Our target was glucose-inhibited division protein B from Gammaproteobacteria, or possibly one domain of it: MRFARSLPLIAAATTWLMLSACGGEEPAAQVPLMVLASQPASHDGQMITTQGVVRYVEDPLHYWIEDEQLRRVGVEPDDMIAPHLGETVKVTGRFHYAPEEGRSLQLHQVEPLE

Our starting binder was an antibody Fv: VH: QVQLQESGPGLVKPSETLSLTCTVSGFSLSGRVLHWVRQAPGKGLEWLGVILPFGRKVYNTPFTSRLTISVDTSKNQFSLKLSSVTAADTAVYYCARANNFPPEHWGQGTLVTVSS VL: EIVLTQSPDFQSVTPKEKVTITCRASQSVSQYLHWYQQKPDQSPKLLIKHATELASGIPSRFSGSGSGTDFTLTINSLEAEDAATYYCQQEKNLQFTFGQGTKLEIK

Modelled complex:
């Protein structure tokens, strides 16, 4: 029989299940600030990679990133982002949205863009 | 209430170092964005430099060899030193606090004259 | 280096008229362009931030517009107290440069 429909059935299926059972890290989707600002509820709870310029306000102190159209996402913790004030950064983190709290990103990674 | 006040000598001789202190009240200097700006008599505003959170400093490019900005948080003081002064450095000097980068709360300014 | 060029350098104006001052940047500064008012013997006062946002306590007769390289400050119905010098200022690359200023005088 030339057609090996003799499947890698069992080994392939077992391999797929084992890879799934290992539970990889949640991949971060690249989502521009424009999309996060226009469709924030669609991204609530997702791991997101985005970029913008680090901005802040005092009293109370908080940080955000923004694009050239001033679309904004709050960023935390302060310790991760404050060293990058005024820089353009690429950030990865968990996105949160609530109507009363706005848009925020809990940072996992900050990478300067030059 | 937020207040900033510049102080220093009114007269400095050419080739010497100009030293100014901005004393602040109504806020802590820790982690704040603070500017020095000057204005020669009858002229426009000239930005000199800024201190950012974590002590990062950025100077106006032509001043990088002569200008030093510093903070003493224990004294609530923000300071400027400008070395090798000439008559062109005669100006009113302002310190200012930013809320979100642009200088927003200004001191009243102090005149420094560079003259023999 | 980014250069801000204001126009006009000075203008003699009549109260209740509309006044327009322009600022042109030599490179795009996006929305990071601010306007200040300075009266004689006073510190500068922030009027407009981020091209269009009215600063706290500033009368609504002041407005800003533009983005990129071309910006406008408008005083919709001039009052005598608006006689001052006006500066634009930008912050790209953490270089907080000012325009040369525009002086408004009352006729």

The site centered on a target strand carrying Arg55 and Tyr56, followed by an acidic loop at Glu58 and Asp59, and took in Trp64 to Leu70 and Asp79 to Glu87. I will label every antibody residue heavy or light, numbered sequentially along its chain; unlabeled residues belong to the target. All the structures and outcomes here were predicted, not measured.

The first candidate changed heavy phenylalanine 101 to valine, removing a ring that lay against Arg55, Leu85 and Gly86. In predicted binding, it was inferior to the incumbent, our best design so far. No reliable pose emerged, but valine was probably too small to span that patch.

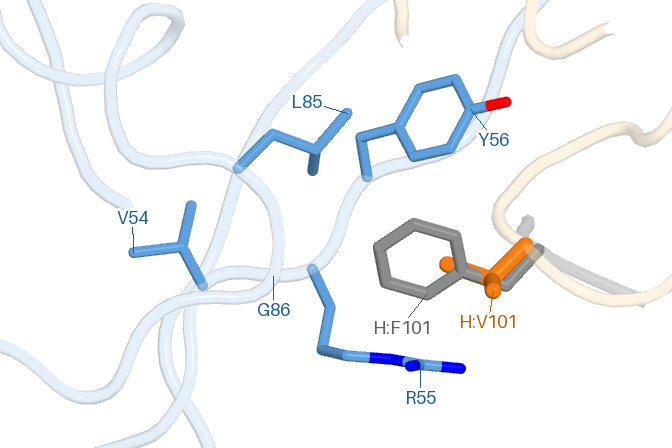
Heavy phenylalanine 101 to valine is overlaid on the earlier pose, with the old side chain gray, the new orange, and target residues including Arg55, Leu85 and Gly86 blue. In every panel, a dashed line is a polar contact in that particular model; some don't hold up in repeat predictions, and the text doesn't count them.

Next came heavy asparagine 99 to aspartate, where the asparagine hydrogen-bonded to the Glu58 backbone. With this swap, predicted binding was reduced. The pose was uncertain, though a negative charge beside the acidic loop was plausibly unwelcome.

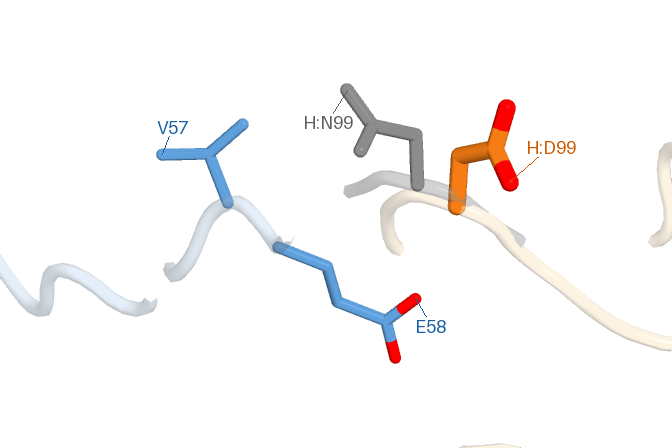
Heavy asparagine 99 to aspartate is shown with Val57 and Glu58.

Heavy arginine 32 to alanine was paired with heavy asparagine 99 to histidine. Both old residues touched Glu58, and the arginine formed salt bridges with it and Asp59. The variant was predicted to be less able to bind. It had no dependable pose, and either swap could have loosened the hold on the loop.

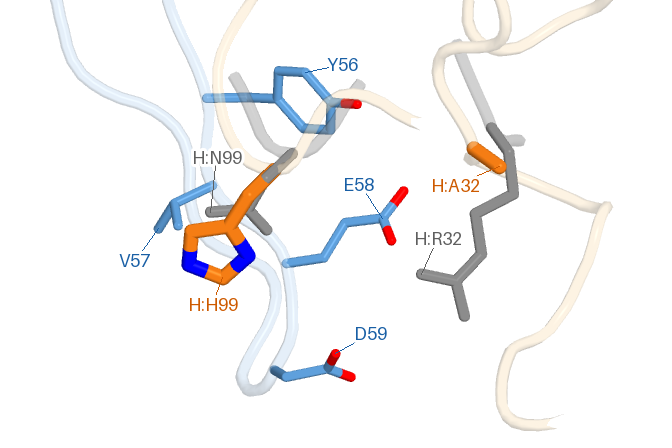
Heavy arginine 32 to alanine and heavy asparagine 99 to histidine appear near Glu58 and Asp59.

Another candidate combined heavy arginine 56 to histidine with light glutamine 31 to methionine. The arginine had engaged Glu87 and the Leu85 backbone, while the glutamine rested on Leu70. After these swaps, the binder showed a loss in computed affinity. Its placement was unclear, so a broken salt bridge to Glu87 was only a possible cause.

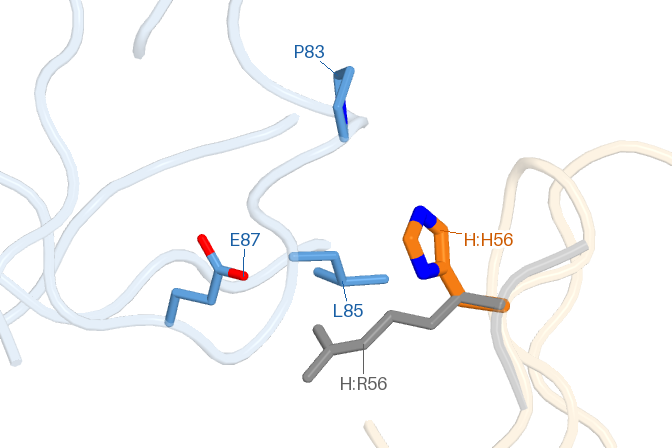
Heavy arginine 56 to histidine is overlaid on the earlier pose beside Pro83, Leu85 and Glu87.

Heavy proline 103 to leucine came with light serine 30 to glycine. The proline had no lasting target contact, while the serine hydrogen-bonded to Glu68. The calculation suggested better binding, and this became the incumbent. Neither new residue held the target, but heavy Asn100 gained hydrogen bonds to Arg55 and Tyr56 and packing against Arg55. One swap or both may have let its loop settle closer.

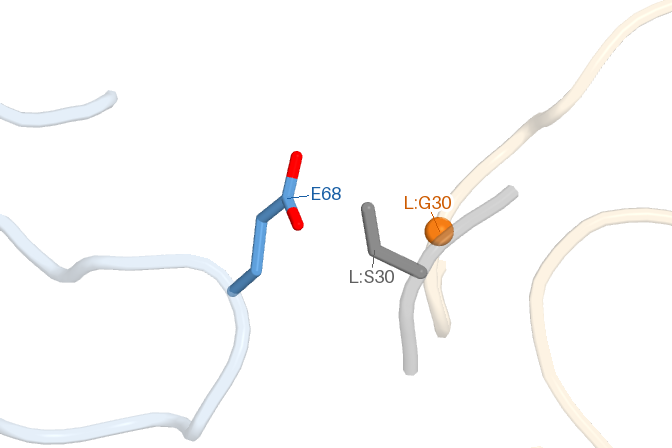
Light serine 30 to glycine is shown with Glu68.

On that background came heavy arginine 56 to threonine and heavy arginine 97 to phenylalanine. The former arginine had paired with Glu87, the latter with Glu58 and Asp59. The modelled complex appeared far less stable than the incumbent. No convincing pose was found, but removing positive partners from both acidic patches was a likely cause.

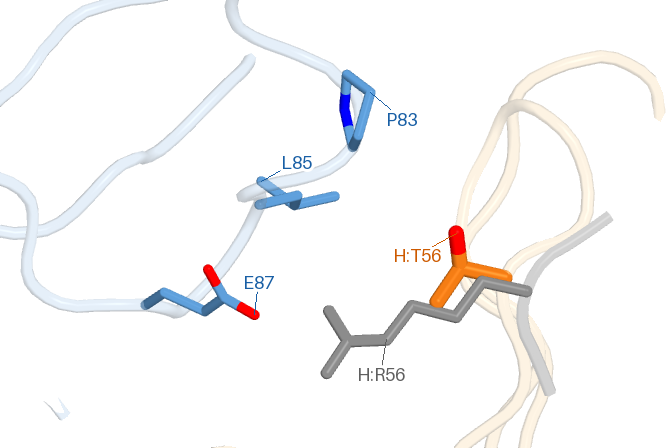
Heavy arginine 56 to threonine appears with Pro83, Leu85 and Glu87.

Heavy glycine 55 to aspartate altered a CDR-H2 position with no regular target contact. In predicted binding, it was superior to the incumbent and replaced it. The aspartate also stayed off the target, but heavy Arg56 gained a hydrogen bond to the Pro83 backbone, and heavy Phe101 reached Tyr56. Replacing a flexible glycine may have steadied the loop.

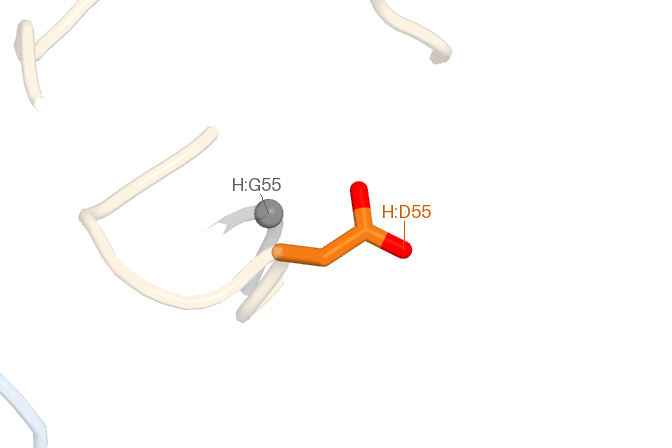
Heavy glycine 55 to aspartate is shown with no target residue close enough to draw.

Heavy asparagine 100 to aspartate was then joined by heavy phenylalanine 101 to leucine. The asparagine had touched Arg55, Tyr56 and Trp64, and the ring Arg55, Tyr56, Leu85 and Gly86. With both applied, computed binding was reduced. The aspartate formed a salt bridge with Arg55 but left Trp64, the leucine kept only Leu85, and heavy Ala98 lost a backbone hydrogen bond to Tyr56. The new charge pair apparently could not cover those losses.

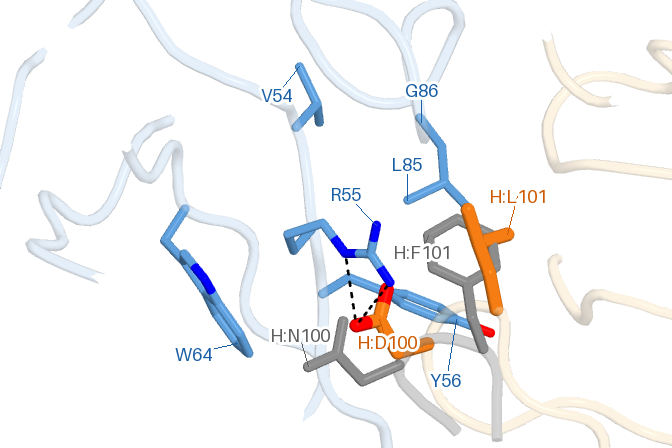
Heavy asparagine 100 to aspartate and heavy phenylalanine 101 to leucine appear with Arg55, Tyr56, Trp64 and Leu85.

The next candidate isolated heavy asparagine 100 to aspartate, starting from the same contacts. It was predicted to be less able to bind than the incumbent. The salt bridge formed again, but both this position and heavy Phe101 lost Tyr56. Since light Glu91 already paired with Arg55, a second acid may have gained too little to repay shedding its water.

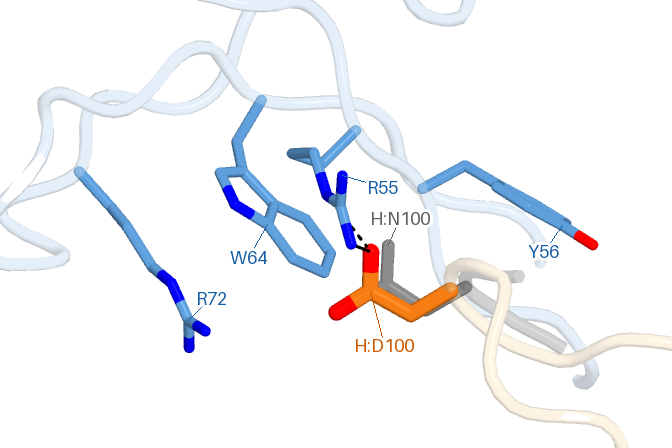
Heavy asparagine 100 to aspartate is shown among Arg55, Tyr56, Trp64 and Arg72.

Light histidine 50 to tyrosine replaced a hydrogen-bond partner of Arg55. After this swap, the binder showed a large loss in predicted affinity. The tyrosine made no lasting contact, heavy Asn99 lost a bond to the Glu58 backbone, and heavy Asn100 lost its Tyr56 bond and Trp64 packing. The larger ring may have displaced CDR-H3.

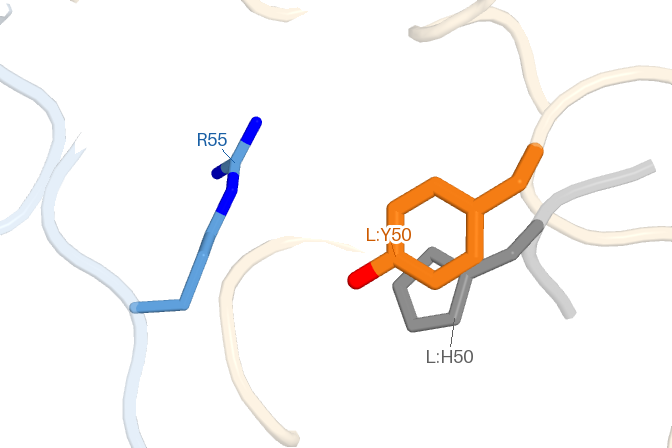
Light histidine 50 to tyrosine appears beside Arg55.

Heavy proline 102 to alanine and light threonine 52 to serine changed two residues without persistent target contacts. The calculation suggested better binding, and both passed into the incumbent. Neither new residue engaged the target, so the contacts did not explain the gain.

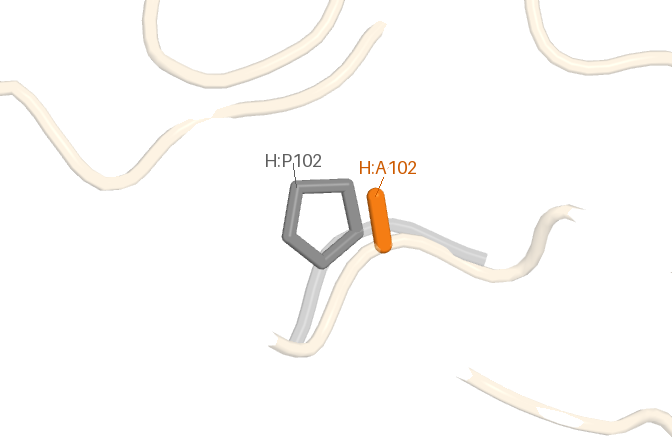
Heavy proline 102 to alanine is shown with no target residue in drawing range.

Heavy valine 33 to leucine accompanied heavy phenylalanine 101 to leucine. Both old residues lay against Tyr56, and the ring also covered Arg55, Leu85 and Gly86. The modelled complex appeared far less stable. Heavy Leu33 kept Tyr56 and reached Leu85, but heavy Leu101 only grazed Arg55 and Tyr56. Heavy Pro53 lost Leu85, and light His50 lost its Arg55 bond. Extra bulk nearby seemed no substitute for the ring.

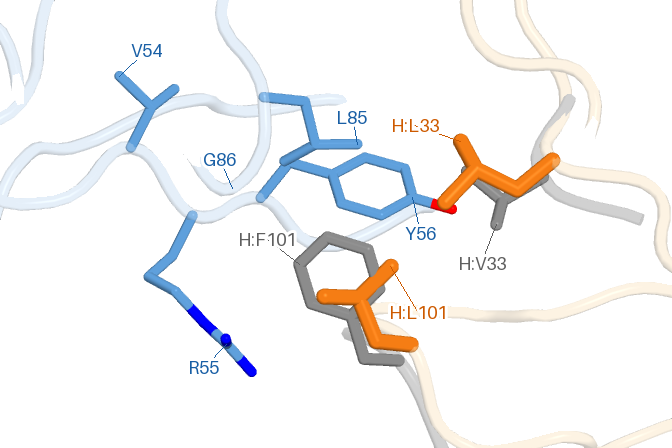
Heavy valine 33 to leucine and heavy phenylalanine 101 to leucine appear with Arg55, Tyr56 and Leu85.

Then came heavy alanine 98 to glycine with heavy leucine 103 to methionine. The alanine's backbone bonded to Tyr56, while the leucine had no regular target partner. In predicted binding, this candidate was far inferior to the incumbent. The bond survived, methionine stayed off the target, and heavy Asn100 even gained packing against Arg55. The contacts offered no explanation, though glycine might have loosened the loop.

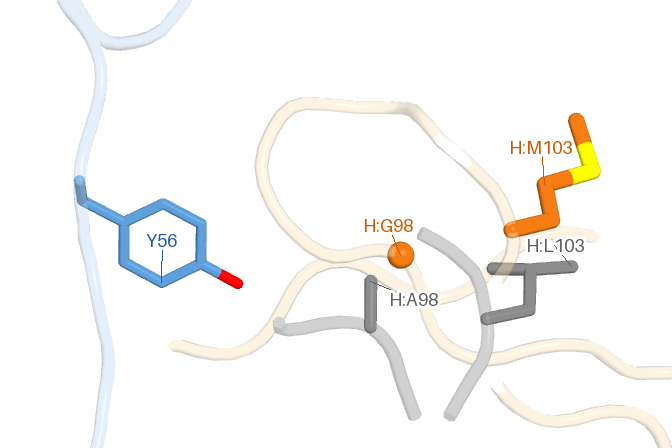
Heavy alanine 98 to glycine and heavy leucine 103 to methionine are shown with Tyr56.

Heavy asparagine 100 to aspartate returned on the newer incumbent, where the asparagine hydrogen-bonded to Arg55 and Tyr56 and leaned on Tyr56 and Trp64. With it applied, predicted binding was reduced. The aspartate made a salt bridge to Arg55 and backbone bonds to Arg55 and Tyr56, but lost the Tyr56 packing. A neutral amide again seemed better suited to these aromatic surroundings.

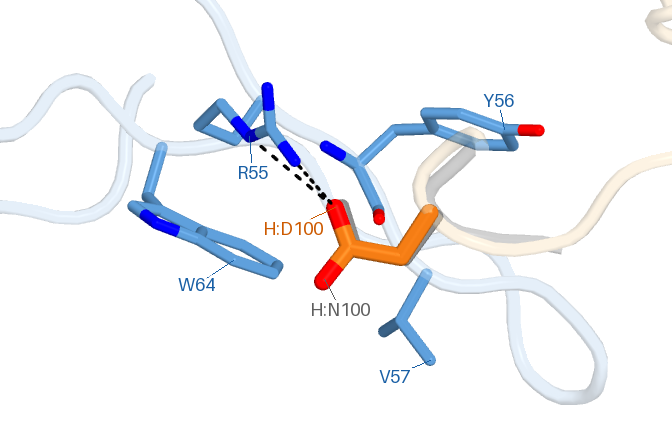
Heavy asparagine 100 to aspartate appears with Arg55, Tyr56, Val57 and Trp64.

Heavy asparagine 100 to leucine and heavy phenylalanine 101 to serine replaced neighbors that shared Arg55 and Tyr56. The variant was predicted to be far less able to bind. It could not be placed reliably, but reversing the polar and hydrophobic positions probably sacrificed both hydrogen bonding and packing.

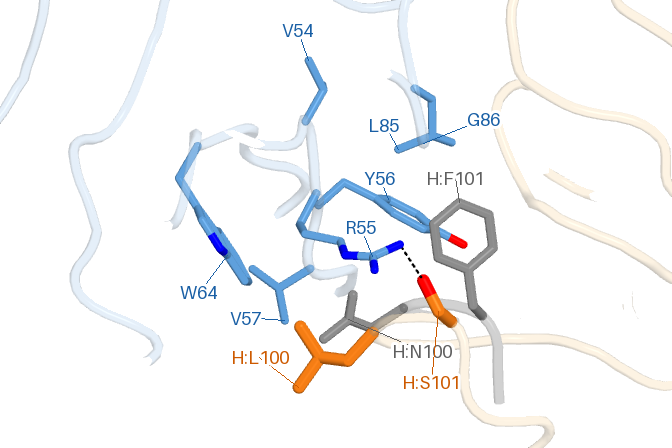
Heavy asparagine 100 to leucine and heavy phenylalanine 101 to serine appear with Arg55, Tyr56, Trp64 and Leu85.

Heavy arginine 97 to proline came with heavy phenylalanine 101 to tyrosine. The arginine had bridged Glu58 and Asp59, and the ring lay between Arg55 and Leu85. The calculation suggested much poorer binding. With no trustworthy pose, the lost charge, the proline's constrained backbone and the added hydroxyl all remained suspects.

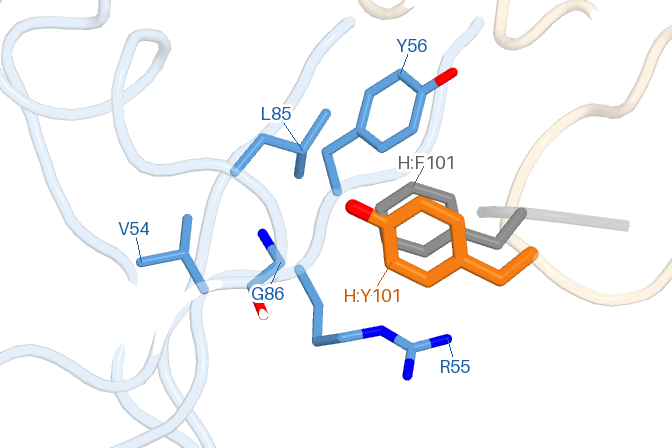
Heavy phenylalanine 101 to tyrosine is shown with Arg55, Tyr56, Leu85 and Gly86.

Heavy valine 33 to tyrosine was paired with heavy asparagine 100 to tyrosine. Both old residues touched Tyr56, and the asparagine also engaged Arg55 and Trp64. The modelled complex appeared far less stable than the incumbent. Heavy Tyr33 added Leu85 and Glu58 contacts, and heavy Tyr100 added Val57 but lost the Arg55 hydrogen bond, while heavy Pro53 left Leu85. The big rings may have made new contacts at the expense of fit.

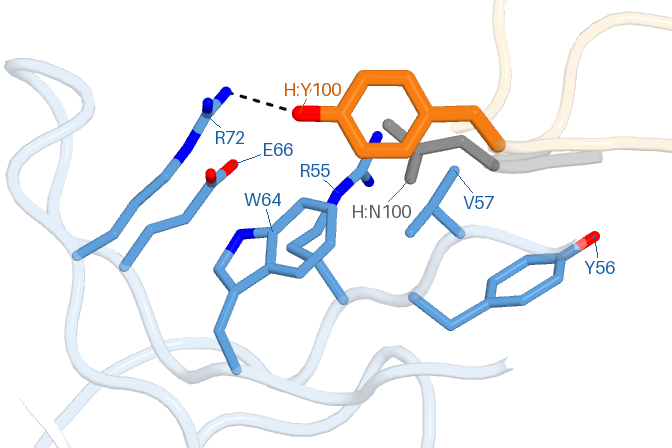
Heavy asparagine 100 to tyrosine appears with Arg55, Tyr56, Val57 and Trp64.

The best design overall therefore carried heavy glycine 55 to aspartate, heavy proline 102 to alanine, heavy proline 103 to leucine, light serine 30 to glycine and light threonine 52 to serine. It was predicted to bind far better than the start, with moderate confidence in its interface.

Its sequence was: VH: QVQLQESGPGLVKPSETLSLTCTVSGFSLSGRVLHWVRQAPGKGLEWLGVILPFDRKVYNTPFTSRLTISVDTSKNQFSLKLSSVTAADTAVYYCARANNFALEHWGQGTLVTVSS VL: EIVLTQSPDFQSVTPKEKVTITCRASQSVGQYLHWYQQKPDQSPKLLIKHASELASGIPSRFSGSGSGTDFTLTINSLEAEDAATYYCQQEKNLQFTFGQGTKLEIK

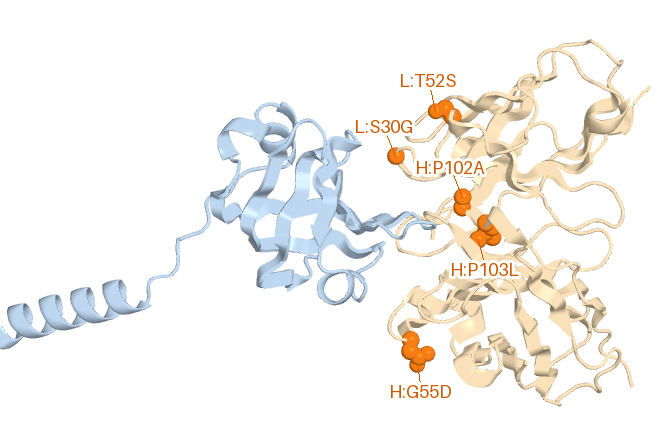
The final complex shows the target in pale blue, the binder in pale orange and the changed side chains as orange spheres.

So what did this target want? The predictions favored arginines at heavy 32, 56 and 97, facing the acids Glu58, Asp59 and Glu87. Around Arg55 and Tyr56, they favored a neutral amide at heavy 100, a phenyl ring at heavy 101 that also reached Leu85, and a hydrogen-bonding histidine at light 50. Heavy Asn99 held the Glu58 backbone, light Tyr32 and light Glu91 supported Arg55, and heavy Val33, heavy Pro53 and heavy Phe54 supplied hydrophobic packing.

The predictions disfavored aspartate at heavy 99 or 100, valine at heavy 101 and tyrosine at light 50. Removing the arginines or enlarging heavy 33 also fared poorly, though only paired swaps tested this. Every predicted gain came from leaving the central contact residues in place and changing nearby loop positions, where the new residues did not themselves hold the target.